Engineer: How does a nanobody grip a surface where acidic side chains lie among aromatic and aliphatic ones? It must cover the greasy patches without burying charges unpaired. That is the problem at this site on a DUF2442 domain-containing protein from Chromatiaceae.

Target: MDWDVKEAHVLEHGCIYVKFADGLEGKVRFQPTAYRGVFAKLRDPAEFNKLMVNGYFVTWPGELDLAPDAMHEQIEQSGEWIIH

Starting nanobody: QVQLQESGGGLVQAGGSLRLSCAASGHTFGITAMGWFRQAPGKEREFVGAITNWRGRTSYADSVKDRFTISRDNAKNTVYLEMNNLKPEDTAVYYCAADTIGMSYLEYPEGYDYWGQGTQVTVSS

The two are predicted to dock like this:
């Protein structure tokens, strides 16, 4: 899939770099309001740093997944996905 | 905006099978996952299963695993719930939900921003 994530890593707390199979790259940025529900634990930098790529998508322990198609669309439009 | 319409509900005997459909219309290109939830009288809405747009990844509640199957027809913007070996405790209103946000926590109602009206499934003993 064009939006398969090939690599991702933490740039700083709340911000990650991503690169897709089609060569698109950009950033995902968490606003303070994004740390809610099951994602609230990512407010802790130690938990945020446990970021992984699970074959083709970004995830954290506990099945905290970011949808790669939504991510690709936002990055394609503006260079980053700002999650509120 | 996204509109979701469930269909296929009805009365079925225990041990029987039923197939629910959820047709999505409107701005469907933004849908990244679709889920099924159910609510019996006097109970909270509970997760049944979900499917993602990205690689058709599926998840199911333990109570329906191996009996229910979710599939997707992308050409029709429709998601199906195949329910086999139905039990009286499966009796509920079944709701279709769509996620257009992309923070995937598919087993929780809070992970979905659009909901259908529901379809009644009644399993008689």
């Amino acid at each position: 899939m064009d939006w398969d994530v090939k690599e991702a890593h933490v740039l700083e707390h709340g911000c990650i770099y991503v690169k897709f199979a089609d060569g698109l790259e950009g950033k995902v940025r968490f606003q303070p309001t994004a740390y809610r529900g099951v994602f609230a634990k990512l407010r802790d930098p130690a938990e945020f740093n446990k970021l992984m790529v699970n074959g083709y998508f970004v995830t954290w322990p506990g099945e905290l997944d970011l949808a790669p198609d939504a991510m690709h669309e936002q990055i394609e439009q503006s260079g980053e996905w700002i999650i509120h | 905006q996204v509109q979701l319409q469930e269909s296929g509900g009805g009365l079925v005997q225990a041990g029987g099978s039923l197939r629910l459909s959820c047709a999505a219309s409107g701005h469907t290109f933004g849908i990244t996952a679709m889920g099924w939830f159910r609510q019996a009288p006097g109970k909270e809405r509970e997760f049944v299963g979900a499917i993602t747009n990205w690689r058709g990844r599926t998840s199911y509640a333990d109570s329906v695993k191996d009996r229910f199957t979710i599939s997707r027809d992308n050409a029709k913007n429709t998601v199906y719930l195949e329910m086999n070996n139905l039990k009286p405790e499966d009796t509920a209103v079944y709701y279709c939900a769509a996620d257009t946000i992309g923070m995937s926590y598919l087993e929780y109602p809070e992970g979905y921003d659009y909901w259908g009206q529901g379809t009644q499934v009644t399993v008689s003993s």

Analyst: Every structure and binding effect here is a computed estimate that experiments would have to confirm. Numbering is sequential along each chain, not an antibody scheme. The binder's CDR1 and CDR2 loops meet target Asp69, with CDR2 also reaching Asp4 and Asp65. CDR3 pairs with the target backbone at Asp65 and Ala67 and covers Val38 and Phe39.

Engineer: Binder Arg55 forms a salt bridge with target Asp4 and touches Tyr56; binder Arg57 does likewise with Asp65 and Phe57. Is the binder worse after Arg55→Gly and Arg57→Leu?

Analyst: Yes, it is predicted to bind worse. No reliable pose emerges, but removing two positive partners for the target's acids is a plausible cause.

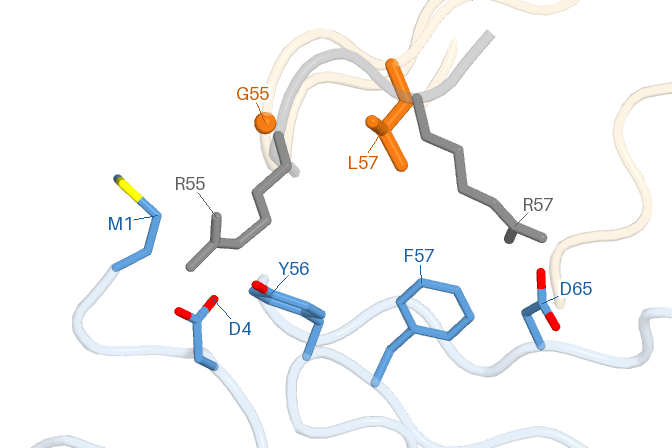
Arg55→Gly and Arg57→Leu, with old side chains gray, new ones orange, and target residues including Asp4, Tyr56, Phe57 and Asp65 blue. Each close-up shows one of several predicted models, with close polar atoms joined by dashes; some don't hold up in repeat predictions, and the text doesn't count them.

Engineer: In CDR3, Ile101 grazes target Ala70 and Trp81, while Met103 rests on target Phe39 and Ile83. Do Ile101→Leu and Met103→Phe cost us anything?

Analyst: Yes, much predicted binding is lost, and the binder's placement becomes uncertain. A rigid ring may fit poorly where flexible methionine sits, though either substitution could be responsible.

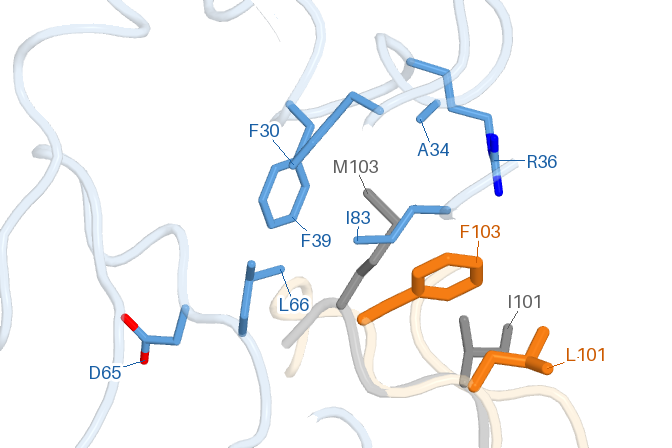
Ile101→Leu and Met103→Phe, overlaid on the earlier pose, near target Phe39 and Ile83.

Engineer: Trp54 in CDR2 lies against target Tyr56, Phe57, Ala67, Pro68 and Asp69. Gly102 in CDR3 shares a backbone hydrogen bond with target Ala67. Explain what Trp54→Phe with Gly102→Ser does.

Analyst: The pair severely impairs predicted binding and leaves no dependable pose. The smaller ring may cover less surface, or serine may crowd the paired backbones.

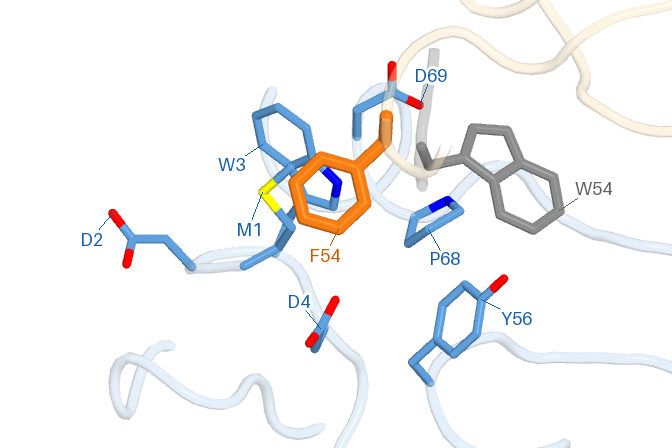
Trp54→Phe, overlaid on the earlier pose, near target Trp3, Tyr56 and Pro68.

Engineer: If Trp54→Val alone replaced the ring on that patch, would the complex be more or less stable?

Analyst: Far less stable, by prediction. The new contacts are unresolved, but valine is probably too short to span the surface tryptophan covers.

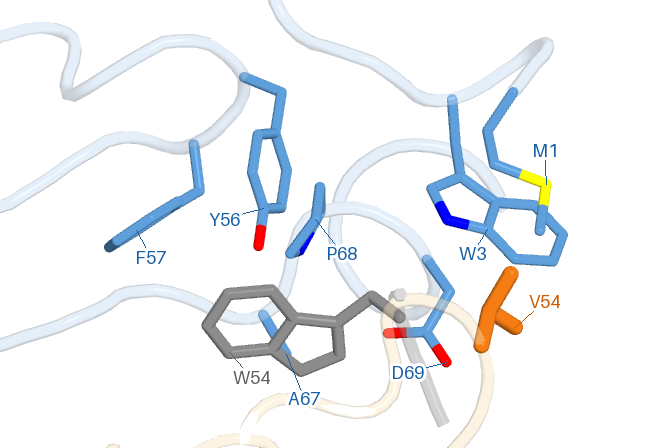
Trp54→Val, overlaid on the earlier pose, near target Tyr56, Phe57 and Pro68.

Engineer: Thr32 in CDR1 touches target Ala67 and hydrogen-bonds to Asp69. Is Thr32→Lys, together with Trp54→Tyr, beneficial, detrimental or neutral?

Analyst: Strongly beneficial in the predictions, and this variant becomes the running best. Lys32 lies along target Asp69 and Ala70 and forms a salt bridge with Glu73. Tyr54 still touches target Tyr56, Pro68 and Asp69, but also reaches Met1, Trp3 and Asp4, hydrogen-bonding to the backbone of the latter two and to the Asp4 side chain. The added charge and the hydroxyl both plausibly suit this acidic site; their shares cannot be separated.

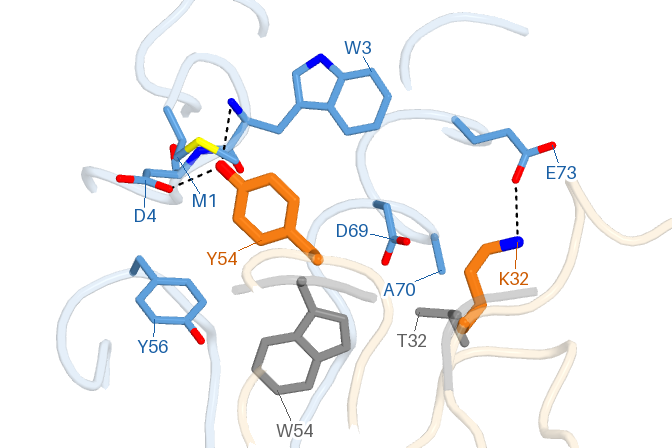
Thr32→Lys and Trp54→Tyr with target Trp3, Asp4, Asp69 and Glu73.

Engineer: Gly111 in CDR3 has no consistent target contact. Is the binder worse than the running best after Gly111→Met?

Analyst: No, predicted binding is about the same, so glycine stays. Met111 reaches target Phe39, and binder Tyr105 now touches target Glu63, but the extra contact brings no clear benefit.

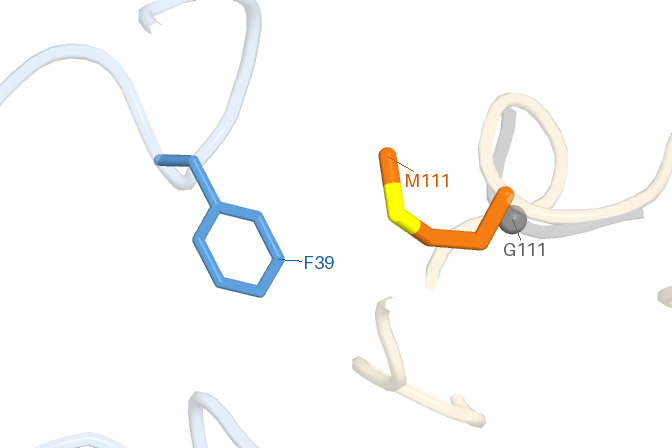
Gly111→Met with target Phe39.

Engineer: Binder Arg55 pairs with target Asp4 and touches Met1 and Tyr56. In CDR3, Ile101 makes only glancing contact, and Glu107 sits near the like charge of target Glu63. Do Arg55→Ile, Ile101→Val and Glu107→Leu cost anything?

Analyst: Yes, the computed loss is large, with no trustworthy pose. Losing the salt bridge may outweigh any relief of repulsion.

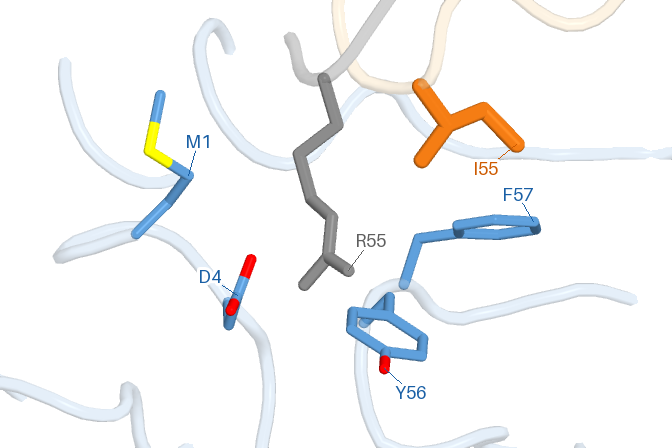
Arg55→Ile with target Met1, Asp4 and Tyr56.

Engineer: Explain what Gly102→Asp does where the binder backbone bonds to target Ala67.

Analyst: It greatly impairs modelled binding. No pose is convincing, but a side chain probably crowds this close approach, and a negative one is ill suited to an acidic surface.

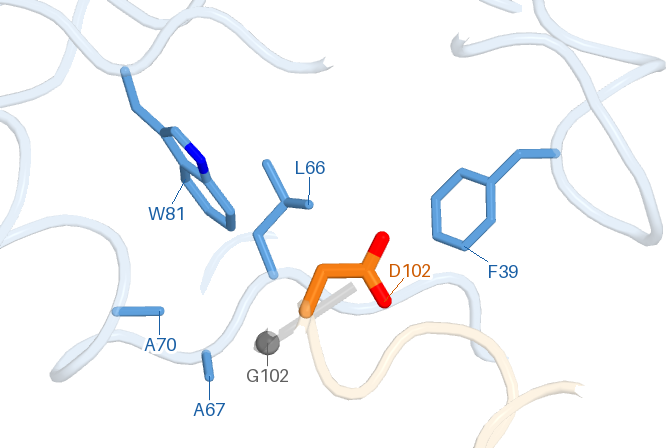
Gly102→Asp, overlaid on the earlier pose, near target Ala67, Ala70 and Trp81.

Engineer: Binder Lys32, Tyr54 and Gly102 bond to target Glu73, Asp4 and Ala67, respectively. Would Lys32→Ser, Tyr54→Ala and Gly102→Tyr make the complex more or less stable?

Analyst: Much less stable is the prediction, without a settled pose. The variant removes two bonding side chains and adds bulk at the glycine, and any of these could hurt.

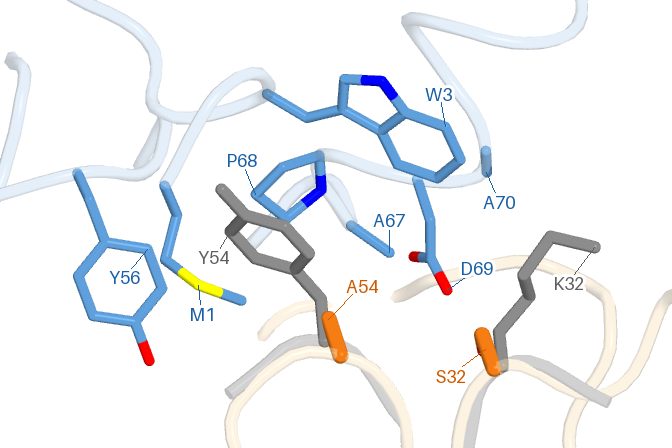
Lys32→Ser and Tyr54→Ala, overlaid on the earlier pose, near target Trp3, Tyr56 and Asp69.

Engineer: Ile31 in CDR1 brushes target Asp69, binder Tyr54 holds the target's N-terminal segment, and binder Ile101 skims Ala70 and Trp81. How would you label Ile31→Glu, Tyr54→Ile and Ile101→His?

Analyst: Highly detrimental, as computed, and the pose shifts. Glu31 hydrogen-bonds to target Tyr56 and Asp69, Ile54 sits on target Phe57, Asp65, Ala67 and Pro68, and His101 stays peripheral. The CDR2 arginines find new salt bridges, but the tyrosine's hydrogen bonds vanish, as do the links from binder Lys32 and Asn53 to target Glu73 and Asp69. The new contacts apparently cannot replace the old.

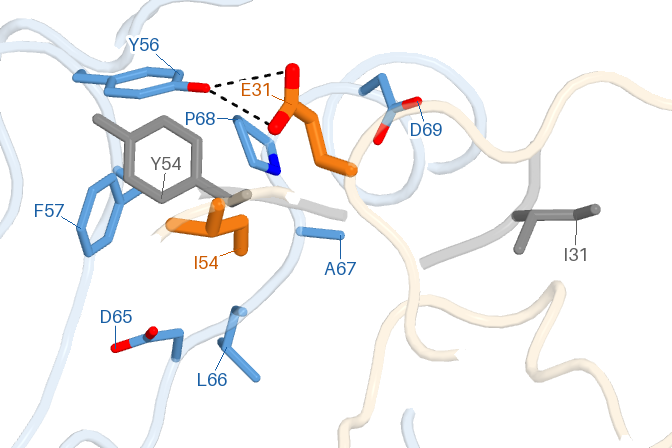
Ile31→Glu and Tyr54→Ile near target Tyr56, Phe57 and Asp69, with the old binder overlaid on the new pose.

Engineer: Ser104 in CDR3 touches target Asp65 and pairs with its backbone, while binder Arg55 bridges to Asp4. Is the binder worse after Arg55→Gln and Ser104→Tyr?

Analyst: Yes, it is expected to bind far worse. Tyr104 keeps the backbone bond and adds target Ala67, but Gln55 offers target Asp4 only a hydrogen bond, and binder Tyr54 leaves target Tyr56. Lost charge, added bulk or both may be responsible.

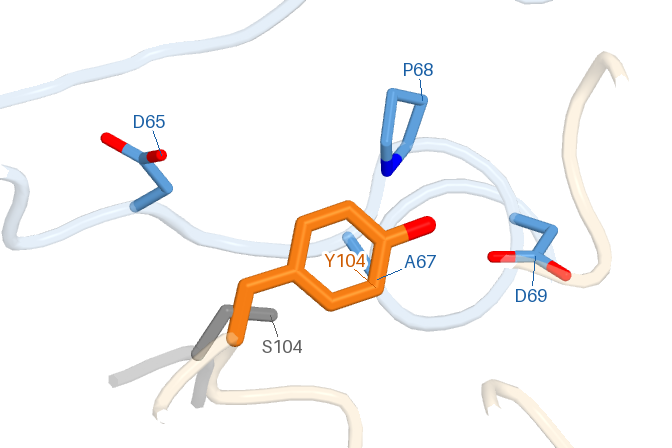
Ser104→Tyr with target Asp65 and Ala67.

Engineer: Tyr105 in CDR3 rests against target Val38 and Phe39. Does Tyr105→Ala cost us anything?

Analyst: No, it gains predicted binding and joins the running best. Ala105 only grazes target Val38, Phe39, Glu63 and Leu64, so the contacts don't explain the gain. Perhaps the loop settles more easily without the ring.

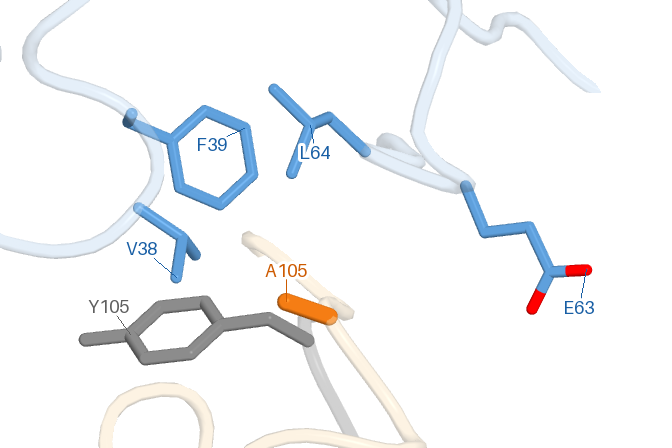
Tyr105→Ala with target Val38, Phe39, Glu63 and Leu64.

Engineer: Binder Tyr54 hydrogen-bonds to target Trp3 and Asp4 and touches Tyr56, Pro68 and Asp69. Explain what Tyr54→Arg does.

Analyst: It sharply impairs computed binding. Arg54 gains a salt bridge to target Asp4 and a hydrogen bond to the Met1 backbone, but loses the backbone bonds to Trp3 and Asp4. Both it and binder Lys32 leave target Asp69. Complementary charge seems a poor replacement for a hydroxyl held in place by a rigid ring.

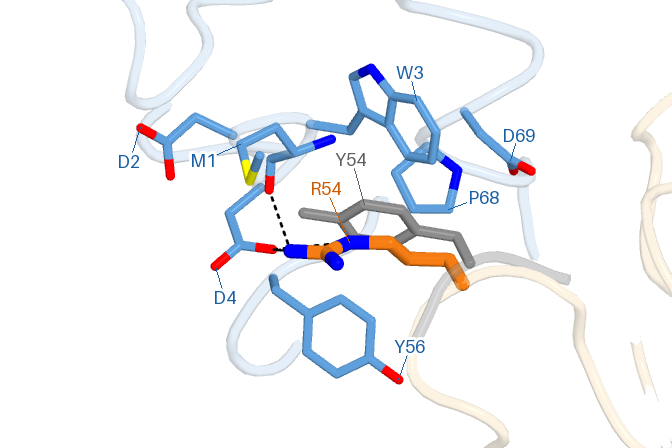
Tyr54→Arg with target Met1, Trp3 and Asp4.

Engineer: Binder Lys32 runs past target Asp69 and Ala70 to Glu73, and binder Gly102 pairs with Ala67. Would the complex be more or less stable with Lys32→Tyr and Gly102→Glu?

Analyst: Far less stable, the predictions say, and the pose is undetermined. Removing a positive charge while adding a negative one probably works against this acidic site, as may the bulk.

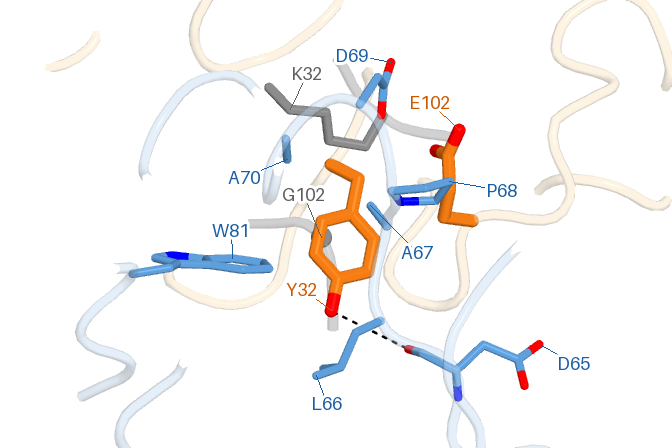
Lys32→Tyr and Gly102→Glu with target Ala67, Asp69, Ala70 and Trp81.

Engineer: Binder Tyr54 grips target Trp3 and Asp4, binder Arg57 meets Phe57 and Asp65, and binder Gly102 meets Ala67. Choose a label for Tyr54→Met, Arg57→Tyr and Gly102→Leu.

Analyst: Detrimental, with a large predicted loss and no credible pose. Missing hydrogen bonds, a missing salt bridge and crowding at the backbone are all possible causes.

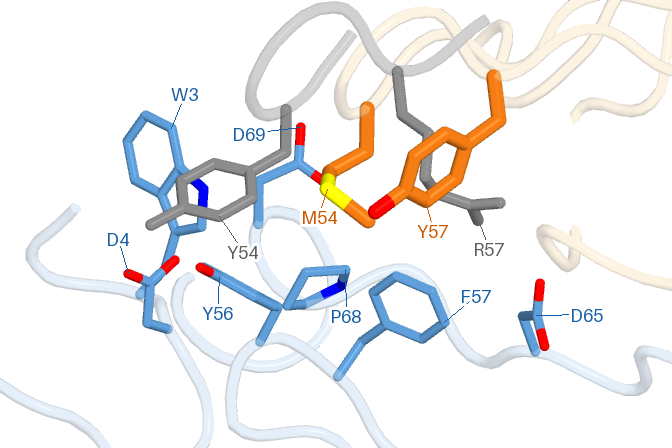
Tyr54→Met and Arg57→Tyr with target Trp3, Asp4, Phe57 and Asp65.

Engineer: In CDR3, Ile101 skims target Ala70 and Trp81, Ser104 pairs with target Asp65, and Gly111 lacks a steady partner. Is the binder worse after Ile101→Ser, Ser104→Ile and Gly111→Met?

Analyst: No, it is predicted to bind better, and all three enter the running best. Ile104 keeps the backbone bond and adds target Ala67, Met111 covers target Val38 and Phe39, and Ser101 brushes target Arg36 and Trp81. Binder Met103 gains target Arg36, while binder Lys32 trades Asp69 for Ala67. Broader nonpolar contact may explain the gain, but no substitution can claim it: Gly111→Met alone is neutral with Tyr105 still present.

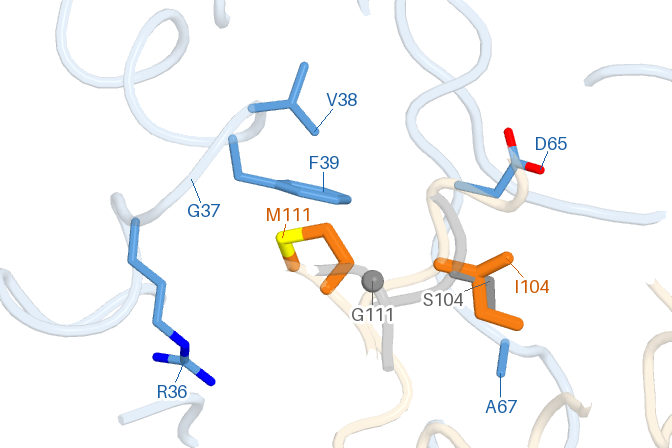
Ser104→Ile and Gly111→Met with target Val38, Phe39, Asp65 and Ala67.

Engineer: Binder Arg57 bridges to target Asp65, binder Met103 touches Arg36, Phe39 and Ile83, and binder Ile104 covers Asp65 and Ala67. Is there a cost to Arg57→Trp, Met103→Phe and Ile104→Tyr?

Analyst: Yes, a heavy one in modelled binding. Phe103 adds target Leu66 and Tyr104 adds target Pro68, but Trp57 keeps only target Phe57. Binder Lys32 and Tyr54 lose target Ala67 and Tyr56, respectively. Besides forfeiting a salt bridge, the larger rings may displace other anchors.

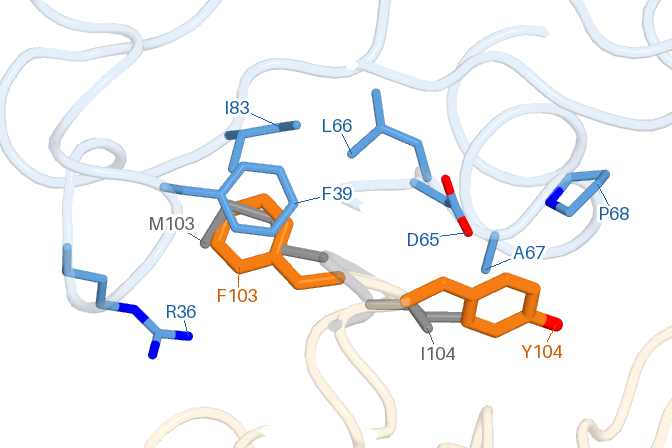
Met103→Phe and Ile104→Tyr with target Phe39, Leu66, Pro68 and Ile83.

Engineer: Binder Tyr54 and Arg55 both engage target Asp4 and Tyr56, and binder Ile104 lies over Asp65 and Ala67. What do Tyr54→Arg, Arg55→Thr and Ile104→Val do?

Analyst: They impair predicted binding. Arg54 rests on target Trp3 and Asp69, Thr55 hardly reaches the target, and Val104 loses target Ala67. Binder Asn53 also loses its hydrogen bond to Asp69. Leaving target Asp4 without either partner is a likely contributor.

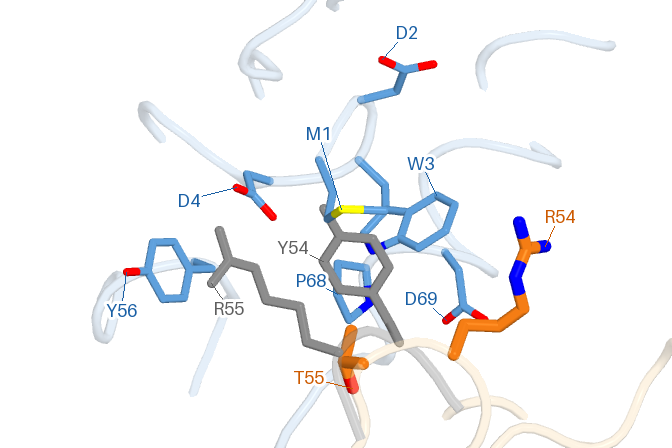
Tyr54→Arg and Arg55→Thr with target Trp3, Asp4 and Asp69.

Engineer: With Gly102→Glu alone, at the backbone bond to target Ala67, would the complex be more or less stable?

Analyst: Much less stable, as modelled. The backbone bond survives, and Glu102 presses on target Ala70 and Trp81. Binder Lys32, however, abandons Ala70 and Glu73 for a salt bridge with Asp69, and binder Met103 loses target Arg36. The glutamate seems to fit only at its neighbours' expense.

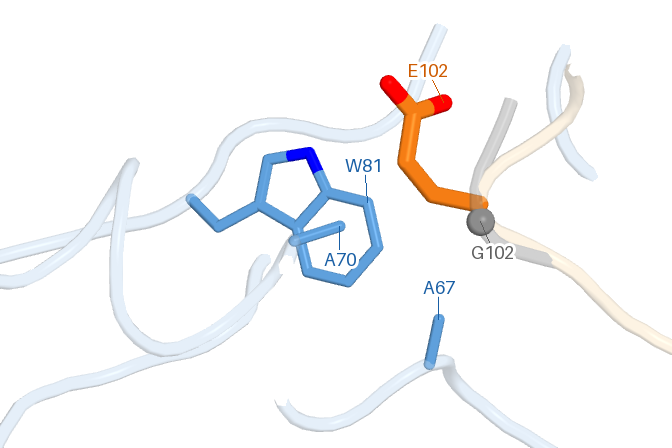
Gly102→Glu with target Ala67, Ala70 and Trp81.

Engineer: Which design comes out best overall?

Analyst: The one carrying Thr32→Lys, Trp54→Tyr, Ile101→Ser, Ser104→Ile, Tyr105→Ala and Gly111→Met. It is predicted to bind far better than the start, with a confidently modelled interface.

Final nanobody: QVQLQESGGGLVQAGGSLRLSCAASGHTFGIKAMGWFRQAPGKEREFVGAITNYRGRTSYADSVKDRFTISRDNAKNTVYLEMNNLKPEDTAVYYCAADTSGMIALEYPEMYDYWGQGTQVTVSS

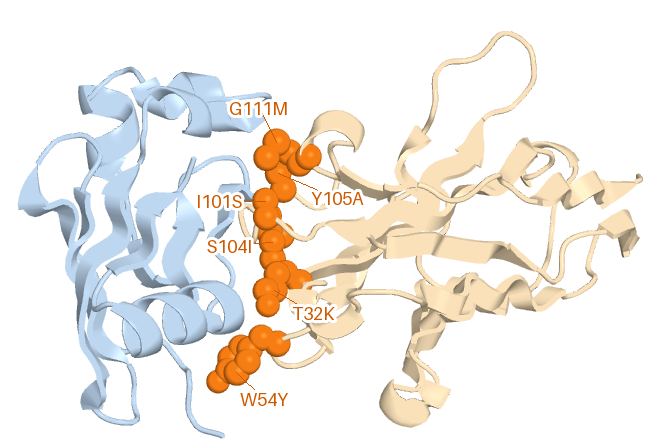
The final complex, with the target pale blue, the binder pale orange, and side chains that differ from the start as orange spheres.

Engineer: What does this target want from a binder?

Analyst: The predictions favor positive side chains placed to meet its acids: binder Lys32, Arg55 and Arg57 against target Glu73, Asp4 and Asp65. They favor tyrosine at binder position 54, hydrogen-bonded to target Trp3 and Asp4, with neighbouring Asn53 bonded to target Asp69.

In CDR3, they favor backbone pairing through Gly102 and Ile104, flexible methionines at 103 and 111 around target Phe39, and alanine over tyrosine at 105. The evidence is most direct at 54, 102 and 105, where single substitutions change the outcome; the rest leans on contacts and combined substitutions.

They argue against replacing Gly102, particularly with an acid, giving up the CDR2 arginines, or putting aromatic rings at 103 and 104. Extra contacts are not expected to help when they displace the polar anchors.